The surface this binder covers is made of the end of a helix, the loop that follows it and a neighbouring pair of strands with exposed hydrophobic side chains, with the target's C-terminal tail at one edge. The target is a DNA-binding protein from Methylobacteriaceae, and the binder is an 84-residue minibinder.

Target sequence: MSANPQVHSPAQAPAVSSHAAVFDRIRNGLNVRVSDLAPVIGITEQGLYRAIREKRVEAISIGRAVFVPARVAAPLVGMRADAIAA

Starting binder: SKLLRVEYEFEGSEDAIKRVKSNVEQIAESVDEIKMTIKKDGKKLNVTAIFEADEEFYEQLRKAFKSIAESYNARLRILSVEEQ

All the structures and changes in binding here are computed, and none is measured. A script picks the swaps, and each trial is built on and compared with the best design so far, which I'll call the template.

At the start, the binder presents two helices. On helix 1, R19, N23 and Q26 hydrogen-bond to the target's backbone at N28, G29 and N31, and Y72 of helix 2 also bonds to the backbone of target G29. Binder I27, V31, F57, Q60 and A64 gather around target I62, while binder S30 rests against target F67.

Trial 1 is N23L+V31A, and the binder bearing this pair is predicted to stick to the target worse than the template. Binder N23, on helix 1, hydrogen-bonds to target G29 and N31 and lies against L30. Binder V31, in the loop after that helix, touches target I62. The variant cannot be placed reliably on the target, so its contacts are unknown. Leucine lacks the amide needed for those bonds and alanine offers less hydrophobic surface, so either swap could be responsible.

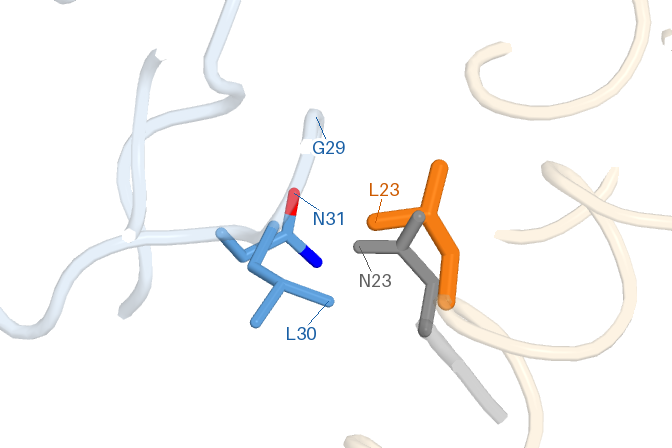
N23L beside target G29, L30 and N31, with the old side chain in gray, the new one in orange and the target's residues in blue. Throughout, dashed lines are the polar contacts of just the one model drawn; a bond that most other predictions lack is treated as absent in the text.

Trial 2 is Q60S, and the call is that predicted binding is flat. Binder Q60, on helix 2, leans on target I62 and hydrogen-bonds to the backbone of G63. Serine only grazes target S61 and I62, while binder V31 gains a contact with target F67. Either the glutamine's bond is worth little or the new packing makes up for it. The template keeps Q60.

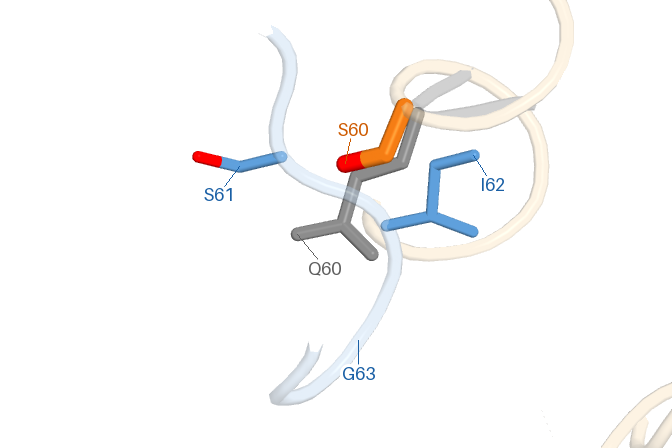
Q60S with target S61, I62 and G63.

Trial 3 makes the change R19V+Q60F. The predicted effect on the binder's hold: looser. In the template, R19 on helix 1 reaches the backbone of target N28 and touches A85, and binder Q60 bonds to target G63. Neither new side chain can form such hydrogen bonds, and valine is also a poorer helix former than arginine. No dependable bound arrangement emerges, and the two swaps cannot be judged separately.

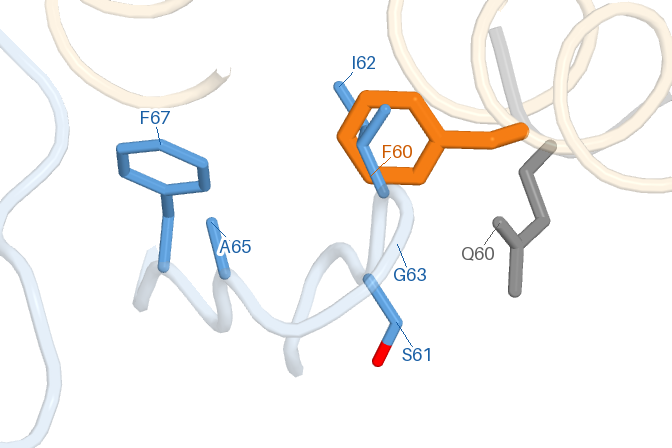
Q60F, with the variant laid onto the earlier design's pose, near target S61, I62, G63, A65 and F67.

In trial 4, the binder bearing Y72H is predicted to stick far better than the template. The tyrosine, on helix 2, hydrogen-bonds to the backbone of target G29. Histidine keeps that bond, adds one to the backbone of A86, the target's last residue, and nestles against both. A plausible reading is that a compact ring with two nitrogens can bridge the loop and the tail in a way that tyrosine's single hydroxyl cannot.

Helix 1 adjusts too. Binder R19 moves from target A85 to L30, binder N23 trades its bond to target G29 for packing against N31, and binder Q26 gives up packing against target N31 while gaining a bond to R25. Y72H goes into the template.

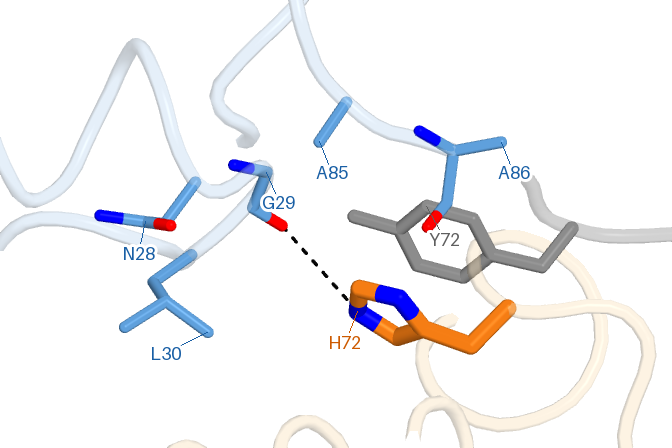
Y72H among target N28, G29, L30, A85 and A86.

Here is the call for trial 5, R19Y+V31F: predicted binding is sharply down. Binder R19 now hydrogen-bonds to target N28 and lies along L30, and binder V31 still meets target I62. The variant has no trustworthy placement on the target. Tyrosine may be unable to reproduce the flexible arginine's bonds, or phenylalanine may crowd the space beside target I62, but both are guesses from chemistry.

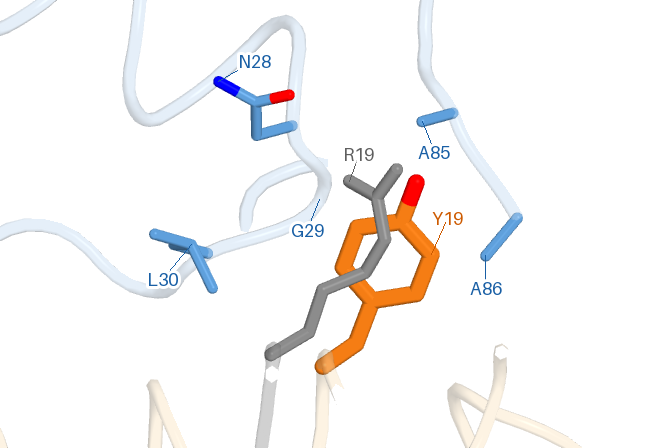
R19Y with target N28, G29, L30, A85 and A86.

Trial 6 brings S22P, and the modelled hold is looser. Binder S22 sits within helix 1 and touches target L30, as does the proline. The differences lie elsewhere: binder R19 loses its backbone bond to target N28 and its contact with L30, and binder N23 stops packing against target N31. A regained bond from binder N23 to target G29 and a contact from binder S67 to target I60 do not compensate. Proline has no backbone NH to donate, so it probably distorts the helix that positions its neighbours.

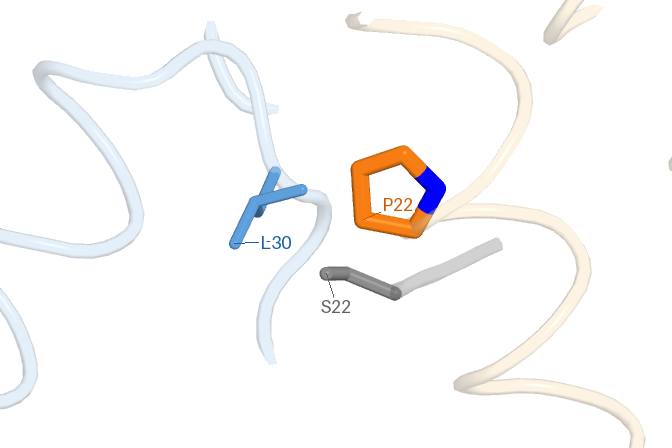
S22P next to target L30.

In trial 7, the binder carrying N23Y is expected to stick far worse than the template. Binder N23 fits against target L30 and N31 and bonds to the backbone of N31. With tyrosine there, the model finds no convincing way to seat the binder. Since this swap comes alone, the loss belongs to position 23. The likely cause is that a large ring cannot fit where a small amide meets the target's backbone.

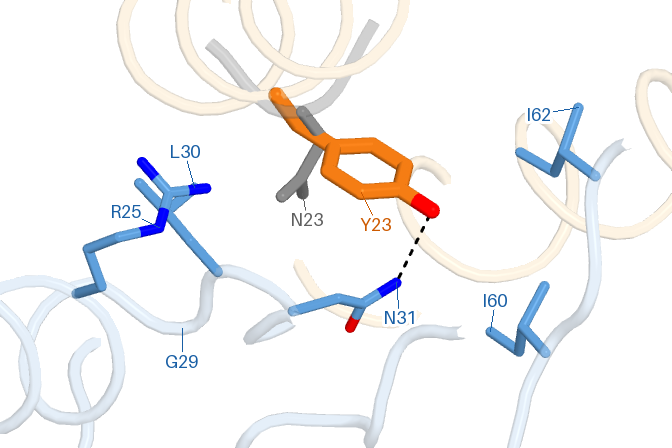
N23Y with target R25, G29, L30, N31, I60 and I62.

For trial 8, Q60Y, the call is a steep drop in predicted binding. Binder Q60's packing against target I62 and its bond to G63 give way to glancing contacts with target S61, I62 and G63, although binder S67 picks up target I60. Serine loses the same interactions at no apparent cost in trial 2, on the earlier template, so their loss alone is a weak explanation. More likely, a bulky, rigid ring is hard to accommodate beside this turn of the target.

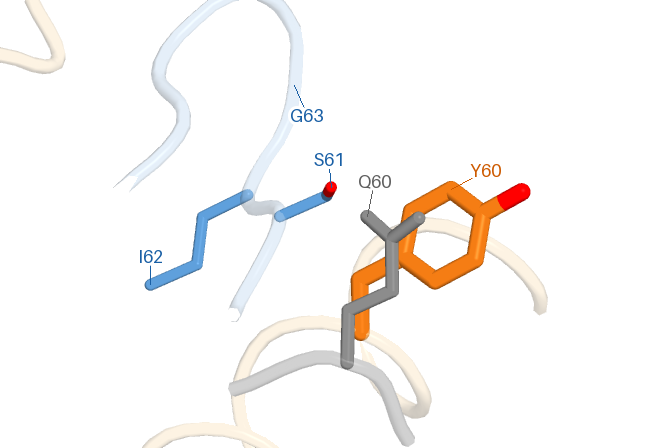
Q60Y beside target S61, I62 and G63.

The swap in trial 9 is F57I, and the computed hold is neither tighter nor looser. Binder F57, on helix 2, covers target I62 and G63, whereas isoleucine only brushes G63. The ring seems dispensable, perhaps because several other binder side chains surround target I62. The template stays as it is.

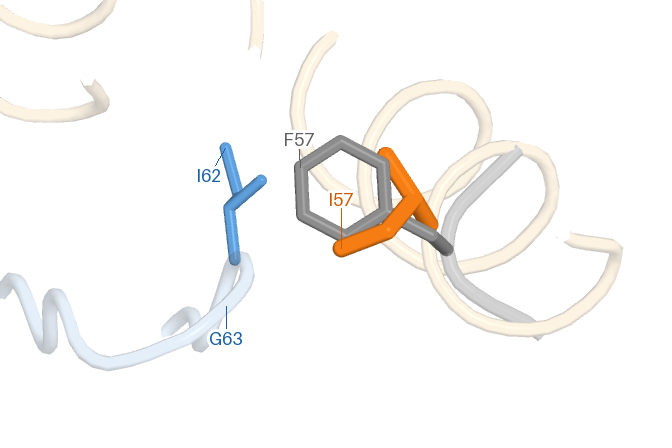
F57I with target I62 and G63.

Trial 10 is S22D+S30D, and this binder is predicted to stick better than the template. Both serines are on helix 1, with S22 against target L30 and S30 against target F67. The aspartates keep those contacts and each adds a salt bridge: binder D22 to target R25, and binder D30 to target R33, which it also rests against. Binder E29, itself unchanged, now pairs with target R33 as well.

Acidic groups facing two target arginines are a reasonable explanation for the gain, though I can't say how much each swap contributes. Both join Y72H in the template.

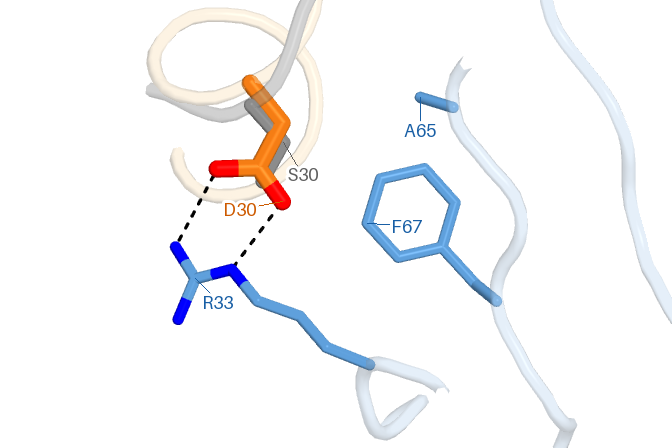
S30D with target R33, A65 and F67.

The call for trial 11, N23G+S71V, is that computed binding is far down. Glycine loses binder N23's packing and backbone bond with target N31 and keeps only a faint touch on L30. Nearby, binder R19 lets go of target N28 and L30, and binder D22 loses its salt bridge to target R25. On helix 2, binder S71 just skims target A86, while valine settles against G29. Binder Q26 and V31 also gain packing, against target R25 and F67 respectively. The losses cluster around the glycine, which makes it the suspect, but this pair alone cannot establish that.

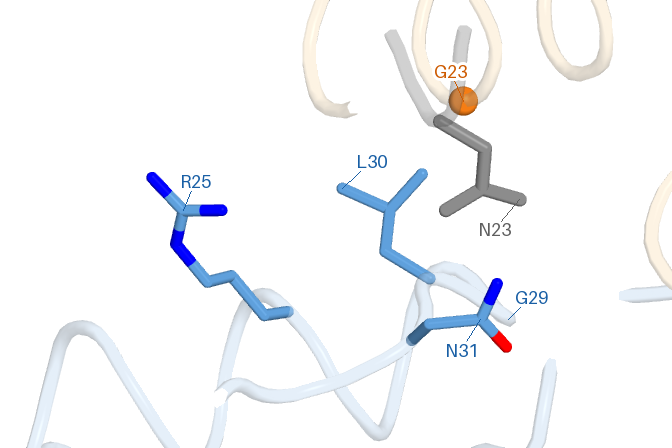
N23G with target R25, G29, L30 and N31.

Trial 12 makes the change M36L+T37E. The predicted effect on the hold: much looser. Both positions are on the binder's second strand, and neither has a lasting contact with the target before or after. The only new interaction is a salt bridge from binder E33 to target R64, so the contacts don't explain the result. An effect on the binder's own fold is possible.

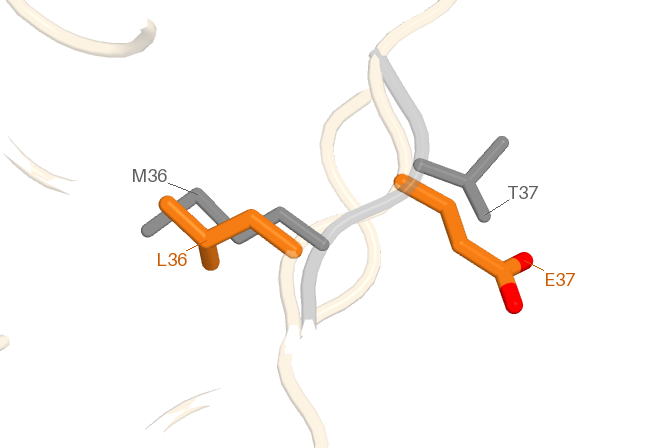
M36L+T37E, with no target residue close enough to be drawn.

In trial 13, the binder bearing Q26L is predicted to stick about as well as the template. Binder Q26, on helix 1, hydrogen-bonds to target R25 and the backbone of N31, and lies against R33 and F67. Leucine loses both bonds but sits against target N31, R33 and F67. Hydrophobic burial seems to offset the lost polar interactions, which is plausible because an amide must shed water before it can bond across an interface. Q26 stays.

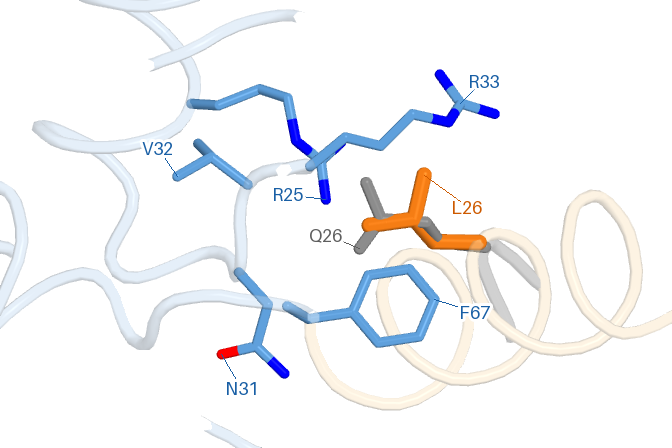
Q26L among target R25, N31, V32, R33 and F67.

Trial 14 is S71V alone, and predicted binding comes out flat. Binder S71 hardly reaches target A86, and valine makes only marginal contact with G29 and A86. Binder R19 loses its backbone bond to target N28 and binder N23 its packing against target N31, while binder E33 pairs with target R64. The swap is not kept, but it shows that the valine by itself does not reproduce the drop in trial 11.

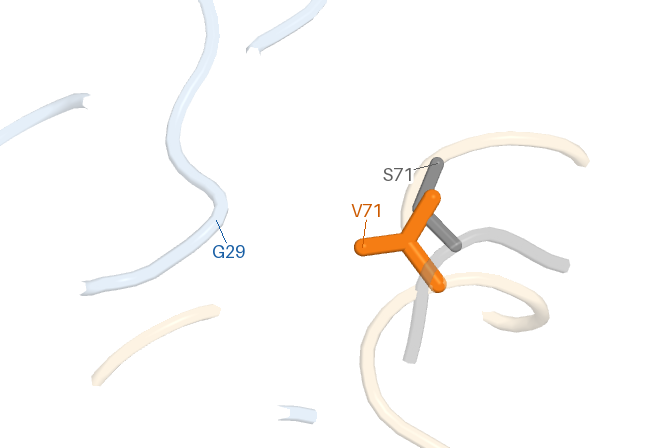
S71V near target G29.

Trial 15 is N23G alone, and the modelled hold is far looser. Again, binder position 23 loses its grip on target N31 and scarcely reaches L30, and binder R19 comes away from target N28 and L30. A salt bridge from binder E33 to target R64 does not rescue it. Glycine is therefore enough to account for trial 11, probably by removing the amide and making the helix more flexible. Together with N23Y, this suggests that the site needs both the size and the polarity of asparagine.

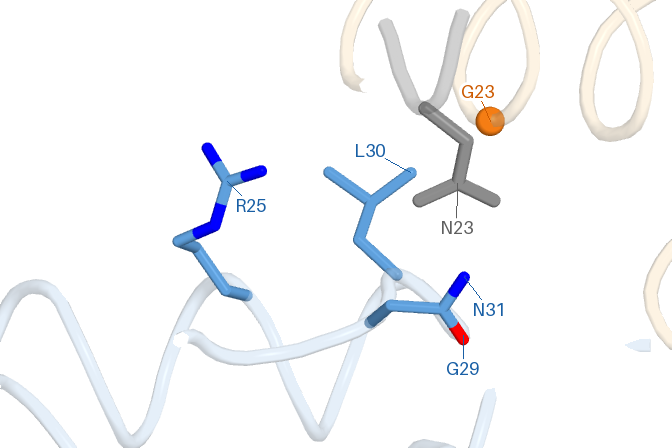
N23G as a single swap, beside target R25, G29, L30 and N31.

In trial 16, the binder with R62L is expected to stick about as well as the template. Position 62 is on the binder's helix 2, but neither arginine nor leucine keeps up any contact with the target, which fits the lack of effect. The swap is not carried forward.

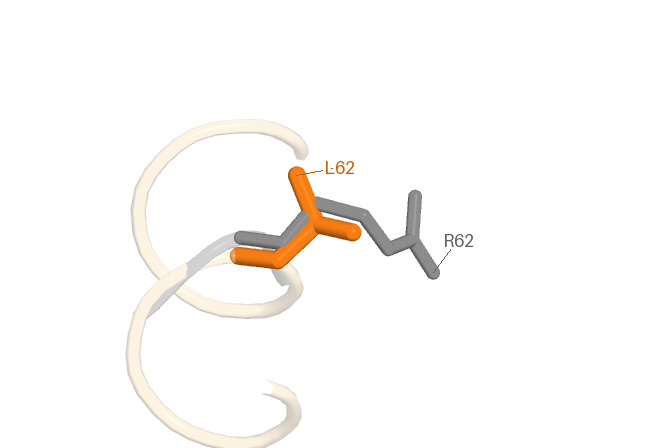
R62L, with no target residue near enough to be drawn.

The best design overall is the one from trial 10, carrying S22D+S30D+Y72H. It is predicted to bind far better than the starting binder, and its interface is modelled with confidence.

Final binder: SKLLRVEYEFEGSEDAIKRVKDNVEQIAEDVDEIKMTIKKDGKKLNVTAIFEADEEFYEQLRKAFKSIAESHNARLRILSVEEQ

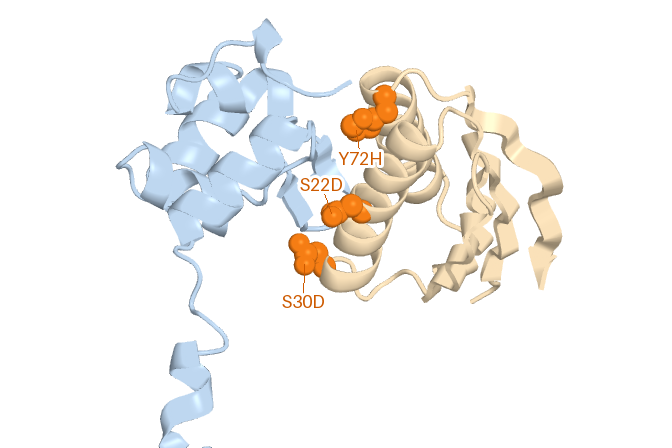
The whole final complex, with the target in pale blue, the binder in pale orange and the side chains changed by S22D+S30D+Y72H as orange spheres.

Against this target, the predictions favor compact polar side chains that hydrogen-bond to the exposed loop backbone. That means asparagine at binder position 23, facing target N31, and histidine at 72, between target G29 and A86. They also favor acidic residues on helix 1 opposite target R25 and R33, with binder D22 and D30 supported as a pair. Binder R19 is worth keeping for its bonds to the target's backbone, although it is only ever replaced alongside another swap.

Binder I27, V31, F57 and A64 supply the hydrophobic cover for target I62, though I27 and A64 go untested. There is some latitude, as isoleucine at binder position 57, serine at 60 and leucine at 26 each leave predicted binding about level. The predictions argue against glycine or a large ring at binder position 23, an aromatic such as tyrosine at 60, proline within helix 1, and M36L+T37E in the strand away from the interface.